The target is the dihydroxyacetone kinase transcriptional activator DhaS, from Erysipelotrichaceae.

Target sequence: MEYHKSVMKIALSGSLRELMTRNLFEKITIKKICDETGVIRATFYNYFDDKYDCLNWIVYHDLIEGTKEYVQKGDFGMIFTVILKTVDHYRSFYKAAYQVTGQNAFEDMIRDNMTIMLLDYLGRFRRPDYLSKYDNRTLAAYYAEALAFHIRTFAGSTKYSVDDMKQMMLDLMSNSFSDFVTKQK

Starting minibinder sequence: MEKELQAYLEKALLRYGGNNARYRKAAVKAIDKEVGKGSSPEEVMEKFEKWLAAYLKEHAEDFAHLQ

Structure prediction before any mutation:
Amino acid sequence: MEYHKSVMKIALSGSLRELMTRNLFEKITIKKICDETGVIRATFYNYFDDKYDCLNWIVYHDLIEGTKEYVQKGDFGMIFTVILKTVDHYRSFYKAAYQVTGQNAFEDMIRDNMTIMLLDYLGRFRRPDYLSKYDNRTLAAYYAEALAFHIRTFAGSTKYSVDDMKQMMLDLMSNSFSDFVTKQK
Amino acid sequence: MEKELQAYLEKALLRYGGNNARYRKAAVKAIDKEVGKGSSPEEVMEKFEKWLAAYLKEHAEDFAHLQ
């Protein structure tokens, strides 16, 4: 039953999200996640391979499922709004999650899921015959790095409001580097 | 119905389950009970809605911040 799988993933990942606000990720055990959810340890492994898989699913849910409606509509403004409001709402989680580094780094999970979202967007809305020698994967990888930088910056500081960061992301995405420098002859 | 049930249950877990492990445990138990019985999506929806209304009333102090 697909609805039950989804509900269980939300419940287990919600427990991980909360535990990370008060525990180092490396010290969080599968047992602790399961205790917070009210299930036995075997239940966790029906849904996730390990806690890193669960952590990546949170990113997938926040970046892909959370933006899916607006990706389908071609609404970048709302895509950025949804992502930034989610990060702002779960800021304690995101700050803790960015401390997960190394082979299964949280930064890489964010970038990889952002790439998937951008590939979906390009698959729907890519301008035909415009700089078409650069394939969608190349474009998505390039812009995913920039967006991941903005998400990390936003998660790590209260300097920017949601609206301030959204406007900066839109401005920097809408202008090339050469637009910011004086013209050369 | 199944897509509608999924959206409803997800919303309920996200809205009321934040920083409330007691609710999250109780909600999972309520859903698992109906799934274990083989209840239809319609039956799961009806039973969970009734359970949730009663739970929120019984534990109203836990959810005062959502009013």

All structures and binding effects described here come from computation, not from measurement.

The first mutant, R24L, is predicted to bind far more weakly than the starting design. In the binder's second helix, R24 hydrogen-bonds to target S15 and forms salt bridges with target E18 and E36. With leucine there, the binder cannot be placed reliably on the target. Leucine offers neither a charge nor a side-chain hydrogen bond, so losing this polar network is the likely cause. The starting design remains the running best.

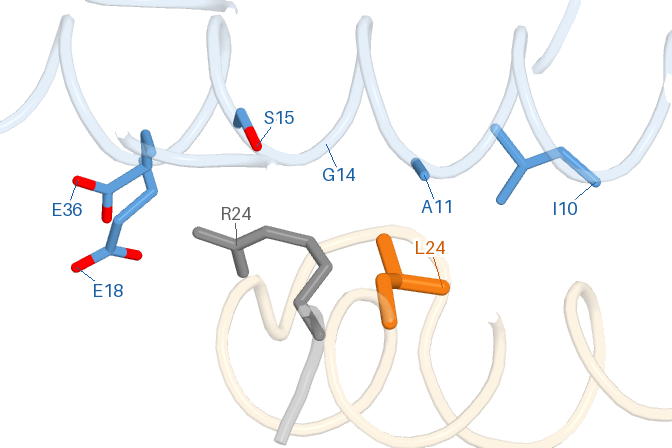
R24L near target S15, E18 and E36, with the old side chain in gray, the new one in orange and target residues in blue. The close-ups each come from a single predicted structure, whose polar contacts are dashed; a bond that most other predictions lack is treated as absent in the text.

E10W+R24K is predicted to bind much worse. Binder E10, in the first helix, hydrogen-bonds to target S6 and rests against target I10, but the mutant has no dependable binding geometry to compare. Lysine keeps the positive charge at position 24, though it may not span several partners as arginine's broad guanidinium group does. Either substitution could be responsible.

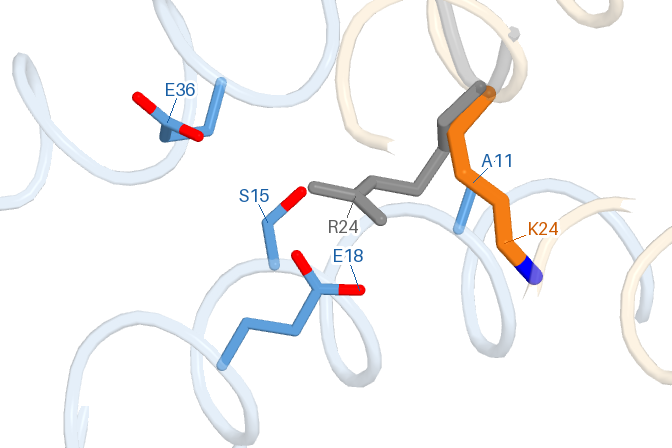
R24K, overlaid on the earlier design's pose, beside target A11, S15, E18 and E36.

For G17N+V44I, the prediction is weaker binding. At the end of the first helix, binder position 17 trades a faint contact with target E18 for an equally faint one with target G14. In the third helix, I44 settles against target Y3, which valine only grazes. Meanwhile, binder L9 loses its contact with Y3, and R24 loses its salt bridge to target E36. These losses may outweigh the added packing, but they cannot be assigned to either substitution.

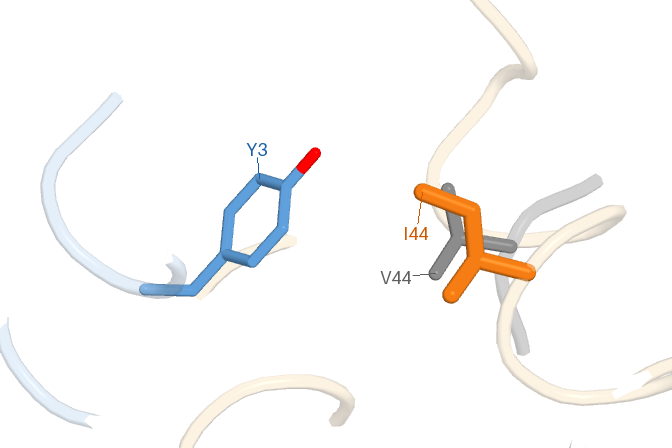
V44I next to target Y3.

E10M+G18W is predicted to bind worse. Methionine keeps the contact with target I10 but gives up the hydrogen bond to target S6. In the binder's loop, G18 only brushes target E18, whereas tryptophan lies against target R17, E18 and Y90. The missing hydrogen bond may cost more than the ring contributes, or the ring itself may suit this largely polar patch poorly.

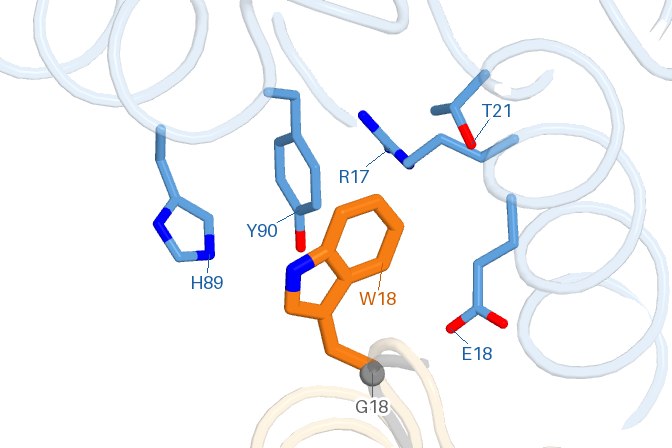
G18W among target R17, E18, T21, H89 and Y90.

With R24W+V44I, the binder is predicted to bind far more weakly. No trustworthy complex emerges. Tryptophan cannot reproduce arginine's salt bridges to target E18 and E36, and the earlier mutant containing V44I still had a defined interface. That makes R24W the stronger suspect, although it is not tested alone.

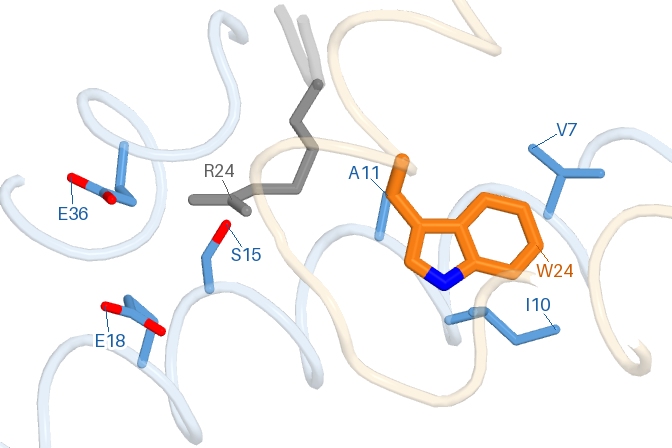
R24W with target V7, I10, A11, S15, E18 and E36.

R24S on its own is predicted to bind much worse. The arginine network is gone, and the binder's placement becomes uncertain. Serine is polar, but short and uncharged. Taken with the leucine, lysine and tryptophan mutants, this suggests that the site needs arginine's combination of reach, charge and hydrogen-bonding geometry.

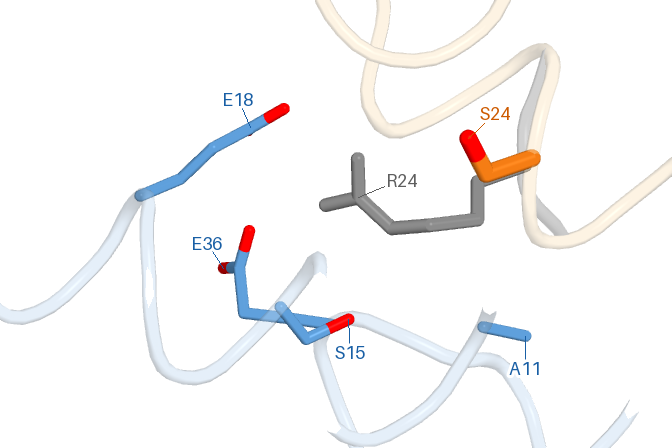
R24S, superimposed on the earlier design's pose, near target A11, S15, E18 and E36.

Far weaker binding is predicted for N20Y. This binder loop residue has only a glancing contact with target E18, yet the tyrosine mutant yields no reliable bound arrangement. The contacts do not explain so large an effect. One possibility is that asparagine, which readily adopts turn conformations, helps shape the loop.

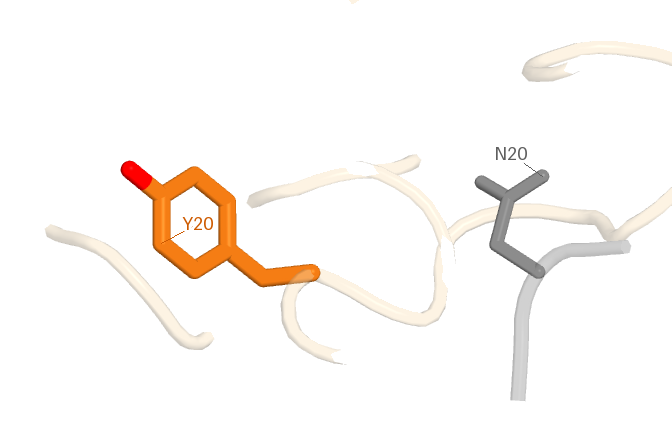
N20Y, overlaid on the earlier design's pose, with no target residue close enough to be drawn.

The L9V mutant is predicted to bind far worse. From the binder's first helix, L9 sits against target Y3 and V7, and with valine no convincing complex forms. Valine is also hydrophobic, but it is shorter and branches next to the backbone. It may fall short of this patch, support the helix less well, or both.

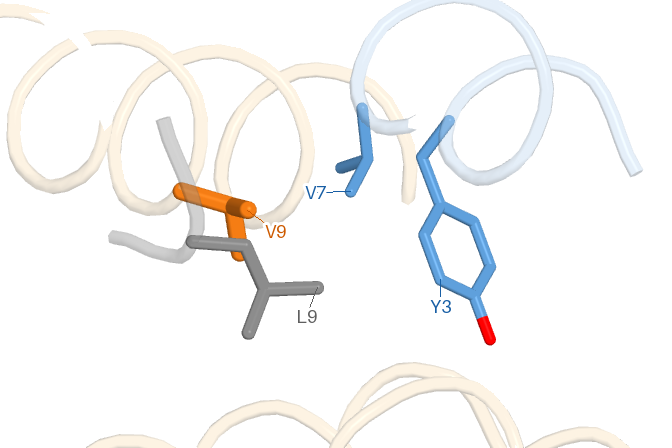
L9V facing target Y3 and V7.

D32N is predicted to bind more tightly. Both aspartate and asparagine hydrogen-bond to target H4 from this position in the second helix. Elsewhere, binder K25 loses its hydrogen bond to the backbone of target D35, and binder V35 loses contact with target Y3, so the contacts do not account for the gain. A neutral amide may be easier to withdraw from water than a carboxylate while keeping the bond to H4. D32N is carried forward in the new running best.

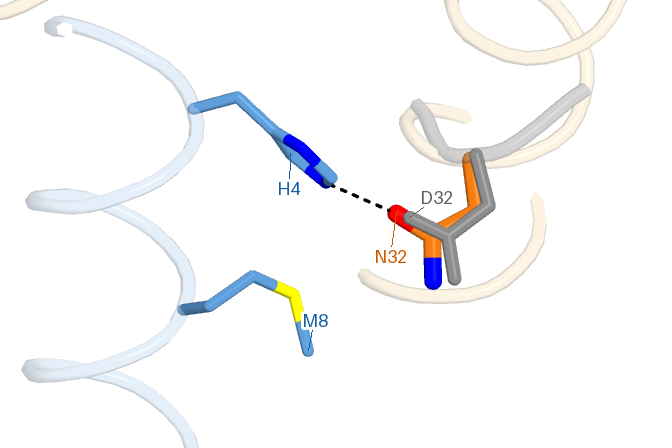
D32N beside target H4 and M8.

Added to that design, L5Y is predicted to make binding much weaker. Binder L5, in the first helix, leans against target Y3, while the mutant cannot be positioned with any certainty. Tyrosine's larger, rigid ring and polar hydroxyl may not fit the space that leucine occupies.

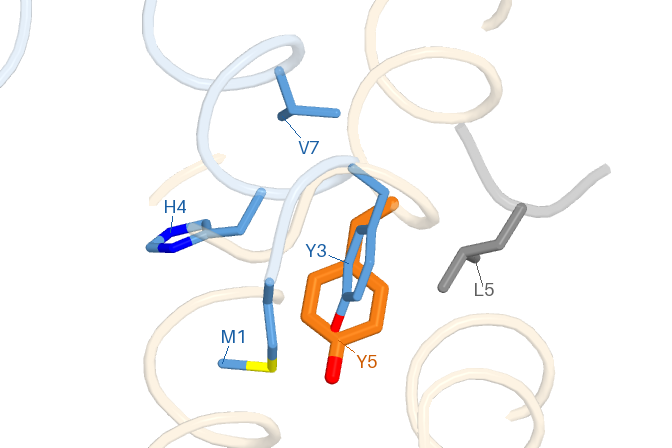
L5Y, placed on the earlier design's pose, near target M1, Y3, H4 and V7.

G18E+N19G is predicted to bind far better. Binder G18 has no lasting contact with the target in the running best, but glutamate hydrogen-bonds to target H89 and lies against both H89 and Y90. Binder position 19 keeps its backbone hydrogen bond to target E18, despite losing its side chain. The new attachment plausibly drives the gain, and glycine may help the loop bend to present it, but this mutant does not separate the two. Both substitutions join D32N in the running best.

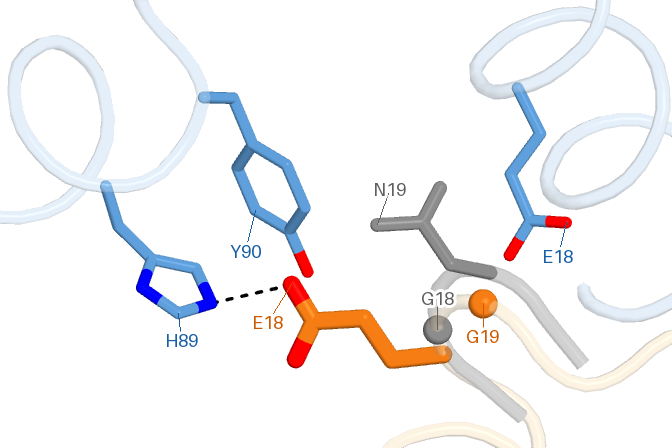
G18E+N19G with target E18, H89 and Y90.

L5I+L9M is predicted to bind more weakly than this new running best. Binder I5 still meets target Y3, M9 still meets target Y3 and V7, and binder P41 even gains a contact with Y3. The contacts therefore leave the decline unexplained. Isoleucine's branching or methionine's flexibility may give a poorer fit than the leucines, which both stay.

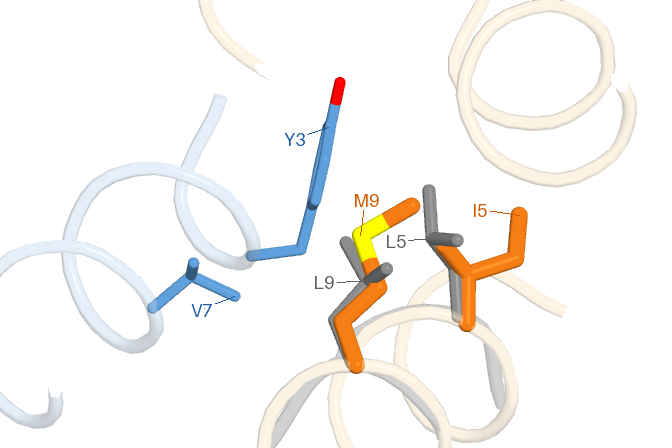
L5I+L9M against target Y3 and V7.

For A27F+I31V, tighter binding is predicted. Both positions lie in the binder's second helix. A27 makes no consistent target contact, whereas phenylalanine reaches target V7, and position 31 only skims target H4 and V7 with either side chain. Elsewhere, binder E2 gains a hydrogen bond to the backbone of target E2, L13 gains contact with target A11, and V44 meets target Y3, while a hydrogen bond from binder Q6 to target S6 is lost. The ring may fill a hydrophobic gap as the smaller valine makes room, though neither substitution is tested alone. The running best takes on both.

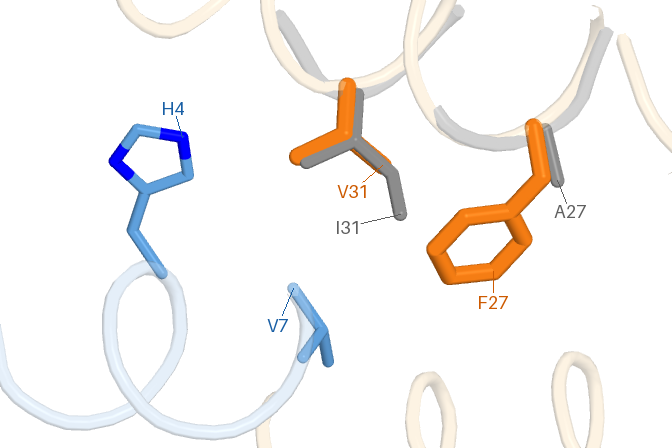
A27F+I31V near target H4 and V7.

E18L in the binder's loop is predicted to bind much worse. The hydrogen bond to target H89 and the packing against H89 and Y90 disappear, and leucine rests on target G14 instead. As a single substitution, this shows that the side chain at position 18 matters in the modelled complex. Glutamate probably suits it because a carboxylate can accept a hydrogen bond from histidine, which leucine cannot. Binder E18 stays.

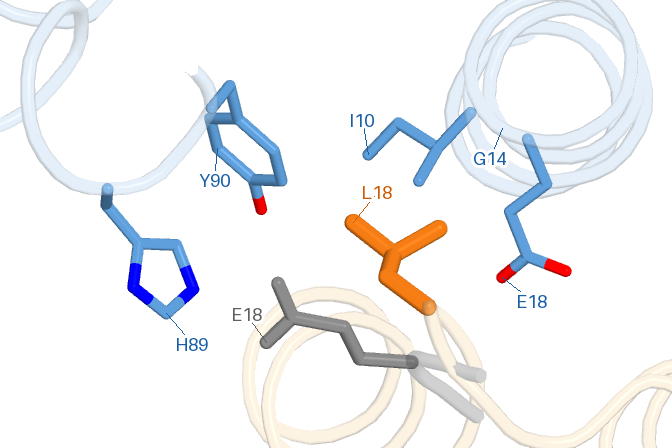
Binder E18L with target I10, G14, E18, H89 and Y90.

K25M is predicted to bind about as well as the running best. In the second helix, K25 lies along target E36, T37 and G38. Methionine keeps the contacts with T37 and G38, while binder R24 loses its salt bridge to target E36. Position 25 seems to work largely through the length of its side chain, with little need for a charge, and losing that particular salt bridge appears tolerable here. With no clear gain, lysine is kept.

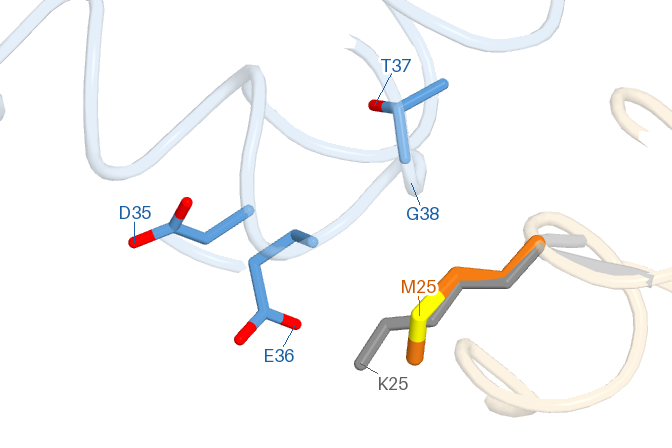
K25M alongside target D35, E36, T37 and G38.

The L5P+V28N mutant is predicted to bind far more weakly. In the running best, L5 contacts target Y3 and V28 contacts target M8, but the mutant has no well-defined position on the target. Proline can disrupt the first helix, and asparagine puts a polar amide from the second helix against a hydrophobic side chain. Either change could be enough.

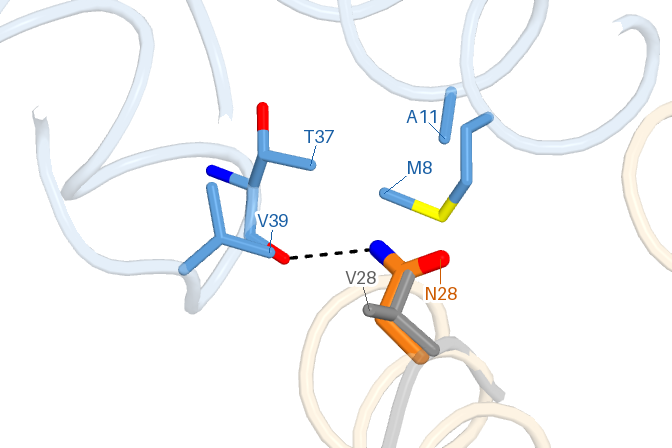
V28N among target M8, A11, T37 and V39.

K25N+N32L is predicted to bind much worse. Binder N25 loses contact with target E36 but stays against T37 and G38, adding a hydrogen bond to the G38 backbone. Binder L32 exchanges the hydrogen bond to target H4 for a nonpolar contact with target M8. Since position 25 tolerates methionine, the lost bond to H4 is a plausible cause, but shortening residue 25 may also contribute. Neither substitution is kept.

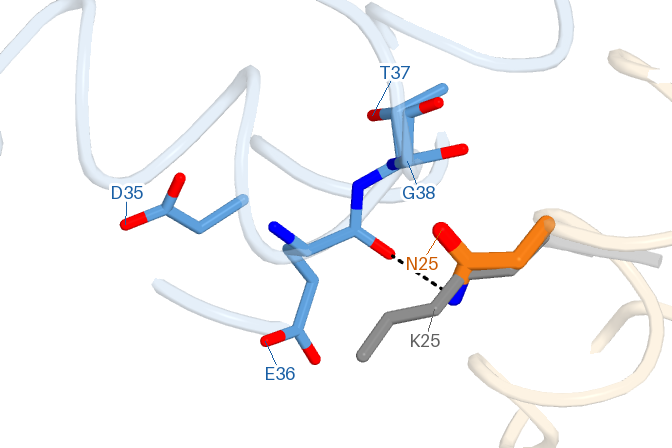
K25N beside target D35, E36, T37 and G38.

The best design overall is G18E+N19G+A27F+I31V+D32N. It is predicted to bind far more tightly than the starting design, and its interface is modelled with confidence.

Final sequence: MEKELQAYLEKALLRYGEGNARYRKAFVKAVNKEVGKGSSPEEVMEKFEKWLAAYLKEHAEDFAHLQ

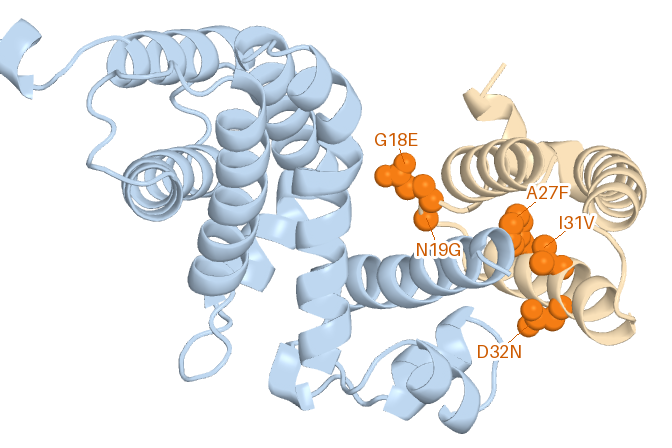
The whole final complex, with the target in pale blue, the binder in pale orange and the side chains that differ from the start as orange spheres.

Against this target, the predictions favor a binder that covers the hydrophobic face formed by target Y3, V7, M8, I10 and A11. The binder's first helix does this with leucines at 5, 9, 13 and 14, supported by F27, V28 and V35 in the second helix and V44 in the third. Shape appears to matter as well as hydrophobicity: every mutant that replaces L5 or L9 is predicted to bind worse, while a large ring at 27 paired with a smaller valine at 31 is favored.

Around that face, the predictions favor specific polar partners. Binder position 24 calls for arginine to engage target S15, E18 and E36. Glutamate at binder position 18, introduced together with glycine at 19, reaches target H89 and Y90. Neutral asparagine is preferred to aspartate at 32, opposite target H4. Binder E10 supplies a hydrogen bond to target S6 that seems worth keeping, although it is only changed in double mutants. Position 25 accepts a long side chain, either lysine or methionine.

The predictions argue against replacing R24, putting large nonpolar or aromatic residues at loop positions 18 and 20, shortening L9 or enlarging L5 to tyrosine. With less certainty, because the substitutions come in pairs, they also disfavor proline in the first helix, a polar residue at 28 and a nonpolar one at 32.